Client: This site on the DUF1990 domain-containing protein from Owenweeksia hongkongensis sets greasy side chains beside lysines, so a binder has to cover one and accommodate the other.

The target is: MFKYILLTCAAISFAGGPTHDPEDIDFSRVKGKKVVKLLHGYDLESAADIAALAPSCYEDNDSLSYQSHTKVMEVDAEIDEVWSTYKSISPTEDNQNKVRFGLLFSPDPNKLSYSADSYDGIKEGQIVFWNLKFVMGLVKIPVGQKIMEVNDEEKFIKICYLAQGKSHGTQYIQLYPEEDGKTKIIHYTRYKSASKFRDKRLYPMFHNKAITEFHEDVIHKVMEKNESEEEDNETLSSK

My starting binder is: MRRRRLTESQIEELRALAYFLENHAEPGRILARALREGSDPEHISRAARAVRRYARRHPEPLERFVELL

Computed backbone of the complex, before any changes:
Amino acid sequence: MFKYILLTCAAISFAGGPTHDPEDIDFSRVKGKKVVKLLHGYDLESAADIAALAPSCYEDNDSLSYQSHTKVMEVDAEIDEVWSTYKSISPTEDNQNKVRFGLLFSPDPNKLSYSADSYDGIKEGQIVFWNLKFVMGLVKIPVGQKIMEVNDEEKFIKICYLAQGKSHGTQYIQLYPEEDGKTKIIHYTRYKSASKFRDKRLYPMFHNKAITEFHEDVIHKVMEKNESEEEDNETLSSK
Amino acid sequence: MRRRRLTESQIEELRALAYFLENHAEPGRILARALREGSDPEHISRAARAVRRYARRHPEPLERFVELL
């Protein structure tokens, strides 16, 4: 068969075997124009491309270049219940005002999840692309983050920014039990950006608002579950 | 047409944007003044909408603000 057929076969060979890689990104299902633009800017077309992204975690040998931010909150619930909620809360529900969902990558096997898709819980190696909305939607900031560690024994989650992102560093969500049956939530962040030091006051305010909304949603879900269980126990009088 | 009341959190965010834009464009200056003077919520909402219209036509100042975040 002719030269044209050979060129077609070579093109198929350059594509590397079957086109059944776990999943191509369906950009029509990615909410947020800024998130779509970020994905294209990173040359991401598939789950495999996302899987190859490197984190940009805090580096202790460069500690002086990082800023710090800490948020402390408390919830009137036992630590195991709070921890279970942090592990199960779905980013794909997209029910926040500021922390809007864009795209979720989960590894082993590689899988993409879009808005309203089911969620099997937090897993190390997941990468979430957020569309942060501030100032009533006038300011939209796409952010990619990687789940580096989920530690059940010590009750913390370690999250890093991505190497191609504008923000670099590490976030920890750490839980501690308190003696009165409450749980302390500590969210601390070590981060750096290219912004002038004077203008960095804006970043901490907006960062604080975003993480506060996320934690308030978790707290609301914990308290909602506790109220339902109390009502069920009160109505179950037989046995 | 009725508009929802702005929350304290929304006003804080609007103030940050308005103070940044104050030196870049008249809509930013108007919003910043309305916020400093404690204008009624409808006036602040109208000024915020004017900033949105301006940003749609002139994206550079807003993009510079975003670079700080």
């Amino acid at each position: 068969m002719f030269k044209y057929i050979l060129l077609t076969c070579a093109a198929i060979s350059f594509a590397g075997g079957p086109t059944h890689d776990p999943e191509d990104i369906d950009f029509s299902r990615v909410k947020g124009k800024k998130v779509v633009k970020l994905l294209h800017g990173y040359d991401l077309e598939s789950a495999a491309d996302i899987a190859a992204l490197a984190p940009s975690c805090y580096e202790d040998n460069d500690s002086l270049s990082y800023q710090s931010h800490t948020k402390v909150m408390e919830v009137d619930a036992e630590i195991d219940e709070v921890w279970s909620t942090y592990k199960s809360i779905s980013p794909t529900e997209d029910n926040q005002n500021k922390v809007r969902f864009g795209l979720l990558f989960s590894p082993d096997p590689n899988k993409l999840s879009y808005s309203a898709d089911s969620y099997d819980g937090i897993k190390e190696g997941q990468i979430v692309f957020w569309n942060l909305k501030f100032v009533m939607g006038l300011v939209k900031i796409p952010v990619g983050q990687k789940i580096m560690e989920v530690n059940d024994e010590e009750k913390f989650i370690k999250i890093c920014y991505l190497a191609q992102g504008k923000s670099h560093g590490t976030q920890y969500i750490q839980l501690y039990p308190e003696e009165d049956g409450k749980t302390k939530i500590i969210h601390y962040t070590r981060y750096k950006s290219a912004s002038k030091f004077r203008d960095k006051r804006l970043y901490p305010m907006f960062h604080n608002k975003a993480i506060t909304e996320f934690h308030e949603d978790v707290i609301h879900k914990v308290m909602e579950k506790n109220e339902s269980e109390e009502e069920d126990n009160e109505t179950l009088s037989s046995k | 047409m009725r508009r929802r009341r702005l929350t304290e959190s929304q006003i804080e965010e609007l103030r940050a944007l308005a103070y940044f834009l104050e030196n870049h464009a008249e809509p930013g200056r108007i919003l910043a003044r309305a916020l400093r003077e404690g204008s009624d919520p409808e006036h602040i909402s109208r000024a915020a909408r004017a900033v949105r219209r301006y940003a749609r036509r002139h994206p550079e100042p807003l993009e510079r603000f975003v670079e700080l975040l």

Consultant: The structures and binding effects here come from computation, not measurement. Your first and fourth helices supply most contacts. Replacements are always in the binder, and each mutant is compared with the incumbent, the best design so far.

Client: Would ordering Glu12 to Leu with Leu14 to Val give me a better binder?

Consultant: No, a worse one is predicted. In helix 1, Glu12 forms a salt bridge with target Lys209, while Leu14 rests against target Val135 and Met136. Losing charge or reach could matter, but the mutant cannot be placed reliably.

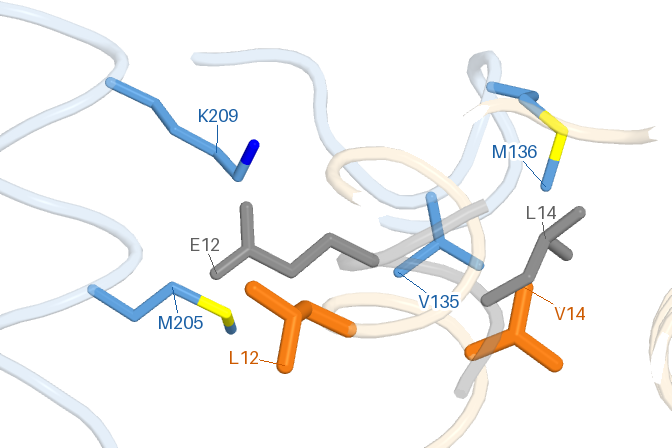
Glu12 to Leu and Leu14 to Val near target Val135, Met136, Met205 and Lys209, with old side chains gray, new ones orange and target residues blue. In every panel, a dashed line is a polar contact in that particular model; the description keeps to bonds found in a majority of the models.

Client: Tighter or looser binding after Ala16 to Val and Leu69 to Ala?

Consultant: Looser, as modelled. Position 16 trades target Phe206 for Met205. At the binder's end, Ala69 keeps target Ile141 and gains a backbone hydrogen bond to Arg198, but loses Leu202 and Phe206, plausibly leaving that hydrophobic patch underfilled.

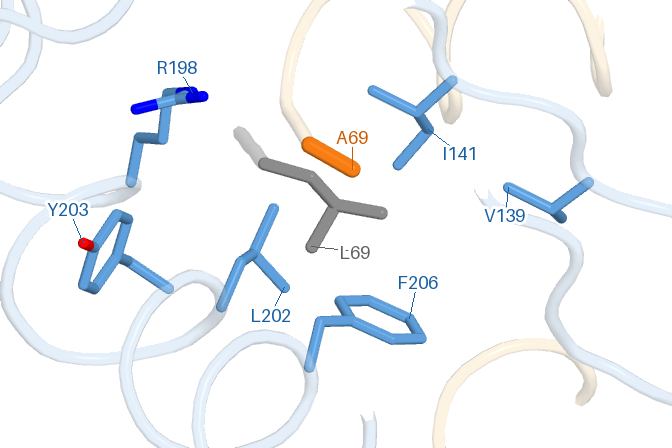
Leu69 to Ala near target Ile141, Arg198, Leu202 and Phe206.

Client: Does Glu13 to Tyr with Leu68 to Tyr make this a better binder?

Consultant: No, a far worse one by prediction, with an uncertain pose. Glu13 pairs with target Lys98, hydrogen-bonds to the Val135 backbone and touches Phe134, Phe206 and Lys209. Tyrosine cannot supply that charge. Leu68, against target Leu202, also grows, so the cause is ambiguous.

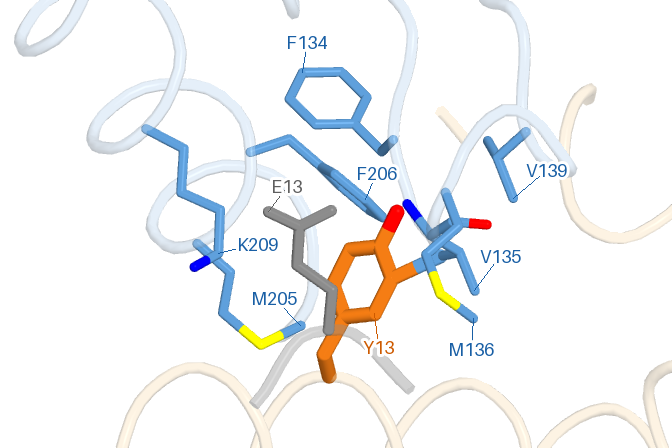
Glu13 to Tyr near target Phe134, Val135, Phe206 and Lys209.

Client: Relative to the incumbent, is Val66 to Phe with Leu68 to Asp tighter or looser?

Consultant: Looser, we expect. These helix 4 residues touch target Val139 and Leu202, respectively. A ring might crowd the first, and a charge may suit the second poorly, but no dependable structure settles it.

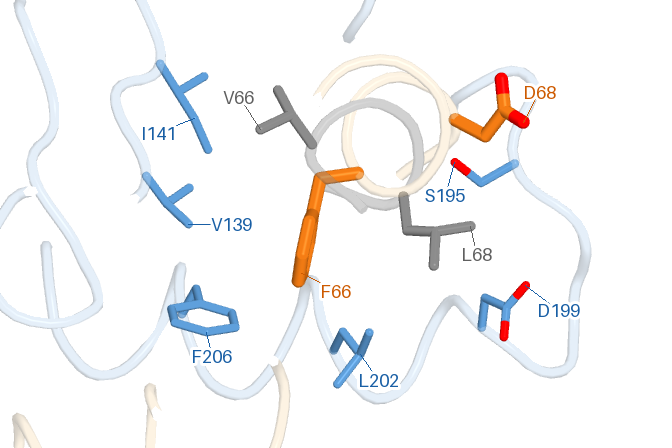
Val66 to Phe and Leu68 to Asp, laid onto the earlier pose, near target Val139, Asp199 and Leu202.

Client: Should Leu6 to Ile with Glu13 to Tyr go into affinity maturation?

Consultant: No; it seems to undermine predicted binding severely, and the placement is unclear. Leu6, in a loop, touches target Met136, and isoleucine keeps its greasy character. Tyr13 has now fared badly with two different partners, making it the likelier cause.

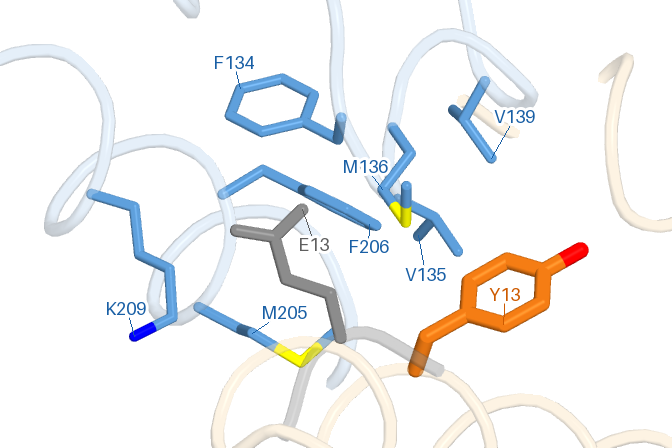
Glu13 to Tyr near target Val135, Met136, Phe206 and Lys209.

Client: Should Ser9 to Trp with Glu67 to Gln be avoided?

Consultant: Yes, computed binding drops sharply. Ser9 hydrogen-bonds to target Lys209, and Glu67 pairs with target Lys166. Added bulk and lost charge could each disturb a lysine contact, though the new arrangement is unresolved.

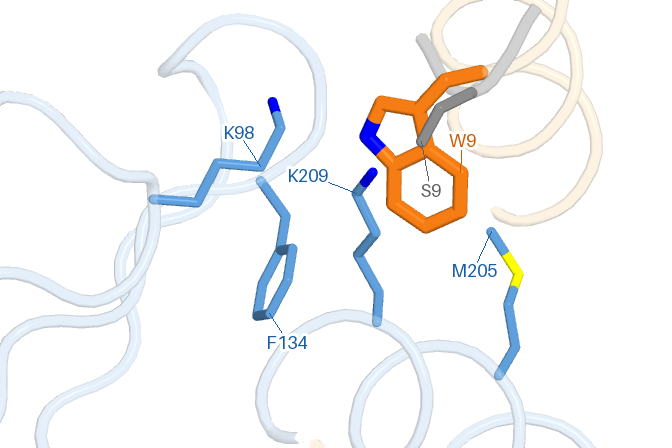
Ser9 to Trp near target Lys98, Phe134, Met205 and Lys209.

Client: Would ordering Glu12 to Leu with Arg52 to Tyr get me a better binder?

Consultant: No, a roughly equivalent one is predicted, so the incumbent stays. Leu12 still touches target Met205 and Lys209, without the salt bridge. On helix 3, Tyr52 keeps target Leu138 and adds Met136, while backbone hydrogen bonds appear elsewhere. Gains may offset losses, or that bridge may be dispensable.

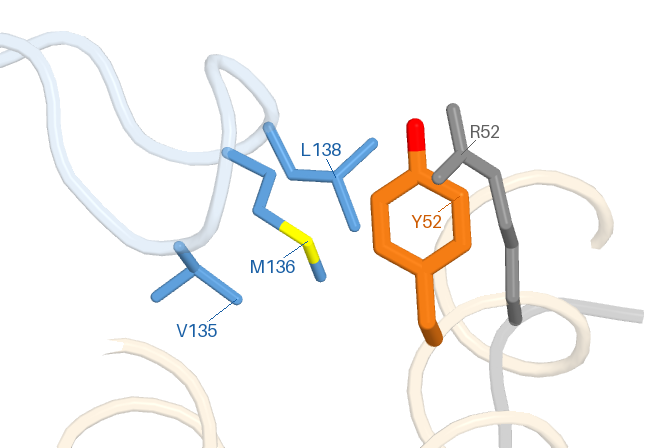
Arg52 to Tyr, with the old binder laid onto the new pose, near target Val135, Met136 and Leu138.

Client: Tighter or looser after Arg52 to Thr and Phe65 to Ala?

Consultant: Much looser in the model, with no trustworthy pose. Phe65 spans target Val139, Leu202 and Phe206, which alanine is probably too small to do. Threonine also shortens the side chain facing target Leu138.

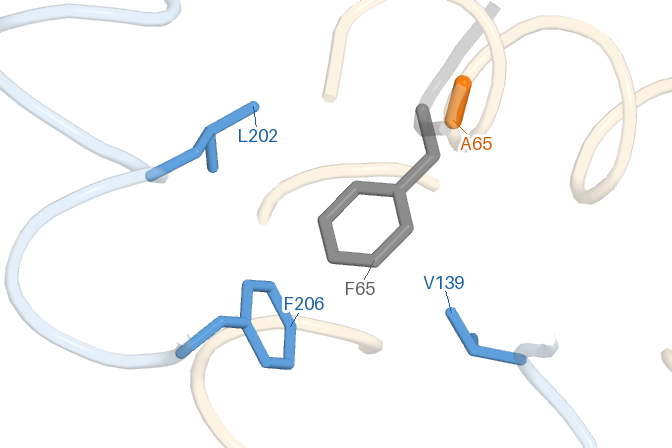
Phe65 to Ala near target Val139, Leu202 and Phe206.

Client: Does Leu14 to Met with Leu69 to Ile make a better binder?

Consultant: Yes, a far better one by prediction, and it becomes the incumbent. Met14 keeps target Val135 and Met136. Ile69 keeps target Ile141, Leu202 and Phe206, adding a backbone hydrogen bond to Arg198. A few contacts elsewhere disappear. Better hydrophobic fit is plausible, but the contacts hardly explain so large a gain.

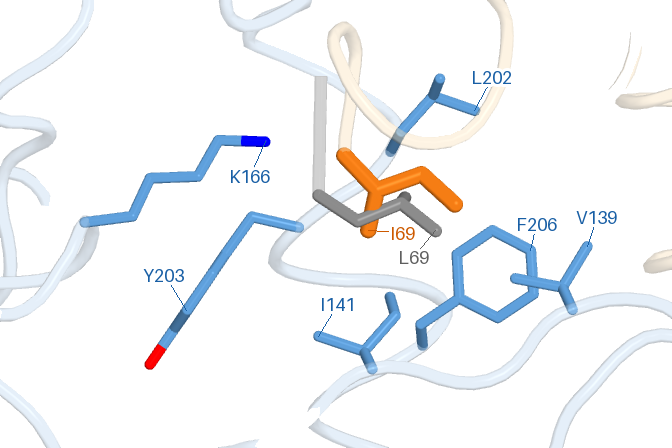
Leu69 to Ile near target Ile141, Leu202, Tyr203 and Phe206.

Client: Against this new incumbent, is Glu12 to Leu with Glu13 to Asp tighter or looser?

Consultant: Far looser, as computed, and its position is doubtful. Leucine cannot pair with target Lys209, though an earlier mutant tolerated it. Asp13 keeps the charge but may be too short to reach both target Lys98 and the Val135 backbone.

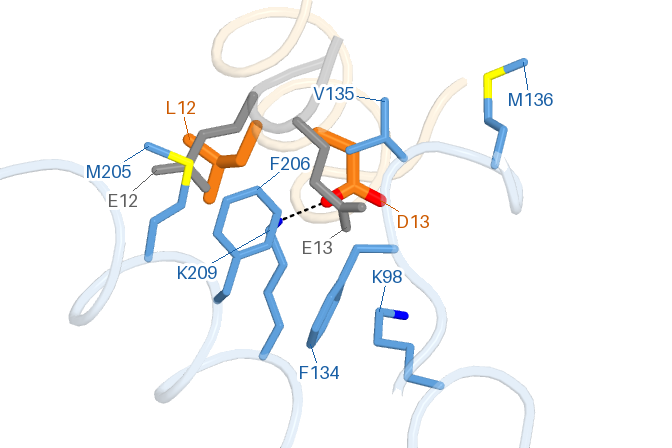
Glu12 to Leu and Glu13 to Asp near target Lys98, Val135, Met205 and Lys209.

Client: Should Glu13 to Thr with Leu68 to Asp go into the maturation round?

Consultant: No; modelled binding falls steeply, without a credible pose. Threonine lacks glutamate's charge and reach toward target Lys98. Leu68 now makes a backbone hydrogen bond with target Asp199, which another aspartate might repel.

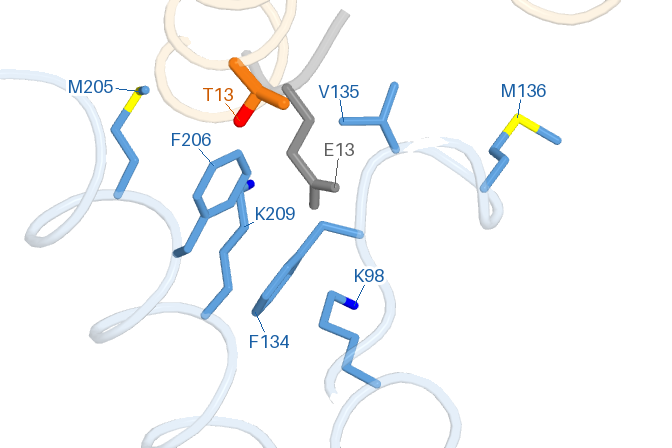
Glu13 to Thr near target Lys98, Phe134, Val135 and Lys209.

Client: Should I avoid Arg52 to Val with Val66 to Trp?

Consultant: Yes, expected binding drops greatly. Val52 keeps target Leu138 but loses Met136, which Arg52 reaches in this incumbent. Trp66 retains the backbone hydrogen bond to target Lys166 and gains nothing for its bulk. These modest differences leave the size of the drop unexplained.

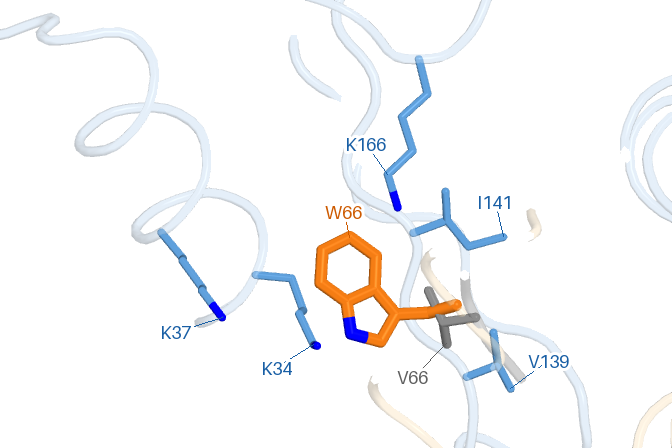
Val66 to Trp near target Lys34, Lys37, Val139, Ile141 and Lys166.

Client: Would ordering Leu6 to Val with Glu13 to Lys give me a better binder?

Consultant: No, a much worse one is predicted, with no settled placement. Valine offers target Met136 less surface. Lys13 reverses the charge beside target Lys98 and Lys209, presumably turning attraction into repulsion.

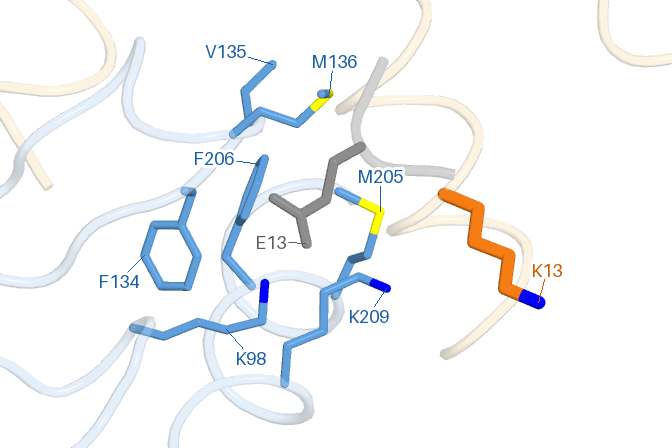
Glu13 to Lys, laid onto the earlier pose, near target Lys98, Val135 and Lys209.

Client: Tighter or looser after Ser9 to Asp and Leu68 to Ala?

Consultant: Tighter, by prediction, so this becomes the incumbent. Ser9's hydrogen bonds to target Lys209 give way to salt bridges with both Lys98 and Lys209. Ala68 preserves the backbone bond to target Asp199, and binder Val66 regains target Val139. The added charge pairing is an appealing explanation, though neither replacement appears alone.

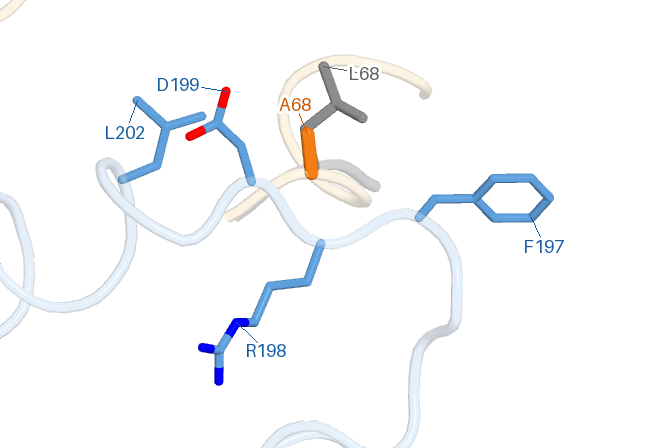
Leu68 to Ala near target Phe197, Arg198, Asp199 and Leu202.

Client: Does Met14 to Leu with Ile69 to Leu make it better?

Consultant: No, worse in the model. Leu14 touches target Val135 as well as Met136. Leu69 keeps the same three hydrophobic partners and adds the Arg198 backbone bond, while binder Val66 loses target Val139. Restoring both leucines supports the value of the Met14 and Ile69 pair, perhaps through shape rather than extra contacts.

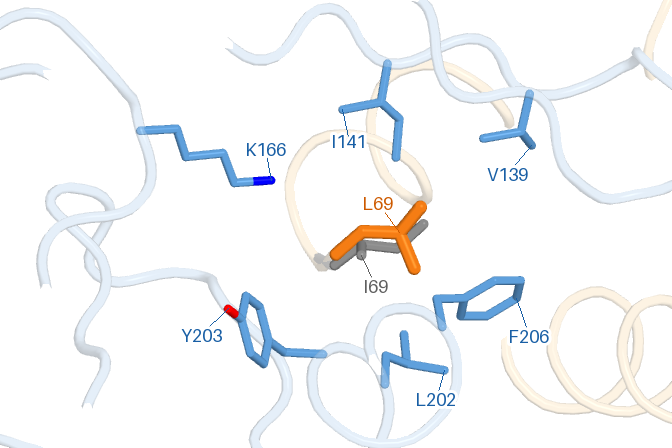
Ile69 to Leu near target Val139, Ile141, Leu202 and Phe206.

Client: Which design is best overall?

Consultant: The one carrying Ser9 to Asp, Leu14 to Met, Leu68 to Ala and Leu69 to Ile. It is predicted to bind far better than the start, with a confidently modelled interface.

Its sequence is: MRRRRLTEDQIEEMRALAYFLENHAEPGRILARALREGSDPEHISRAARAVRRYARRHPEPLERFVEAI

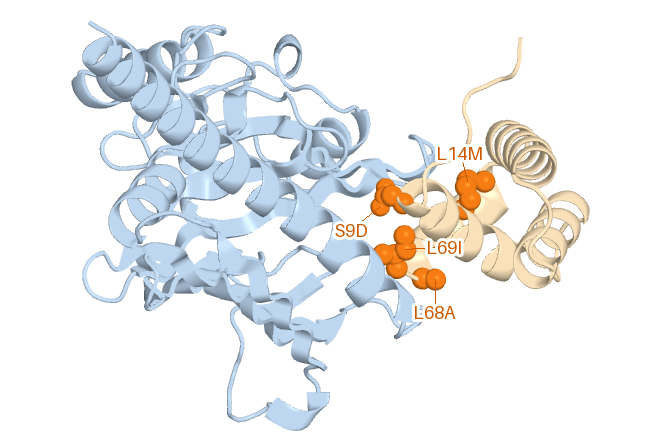
The whole final complex, with the target pale blue, the binder pale orange and side chains that differ from the start as orange spheres.

Client: So what does this target want?

Consultant: The predictions favor acidic side chains on helix 1 facing target Lys98 and Lys209: Asp9 and especially Glu13. Every mutant replacing Glu13 fares far worse, even with aspartate, although each carries a second change. Glu12 looks more negotiable.

They also favor hydrophobic cover: Met14 against target Met136, and Phe65 and Ile69 over target Leu202 and Phe206. Position 52 seems to need a long or large side chain near target Leu138, while alanine suffices at 68. With the caveat that all replacements come in pairs, the predictions argue against shrinking 52, 65 or 69, bulky rings at 9 or 66, and aspartate at 68.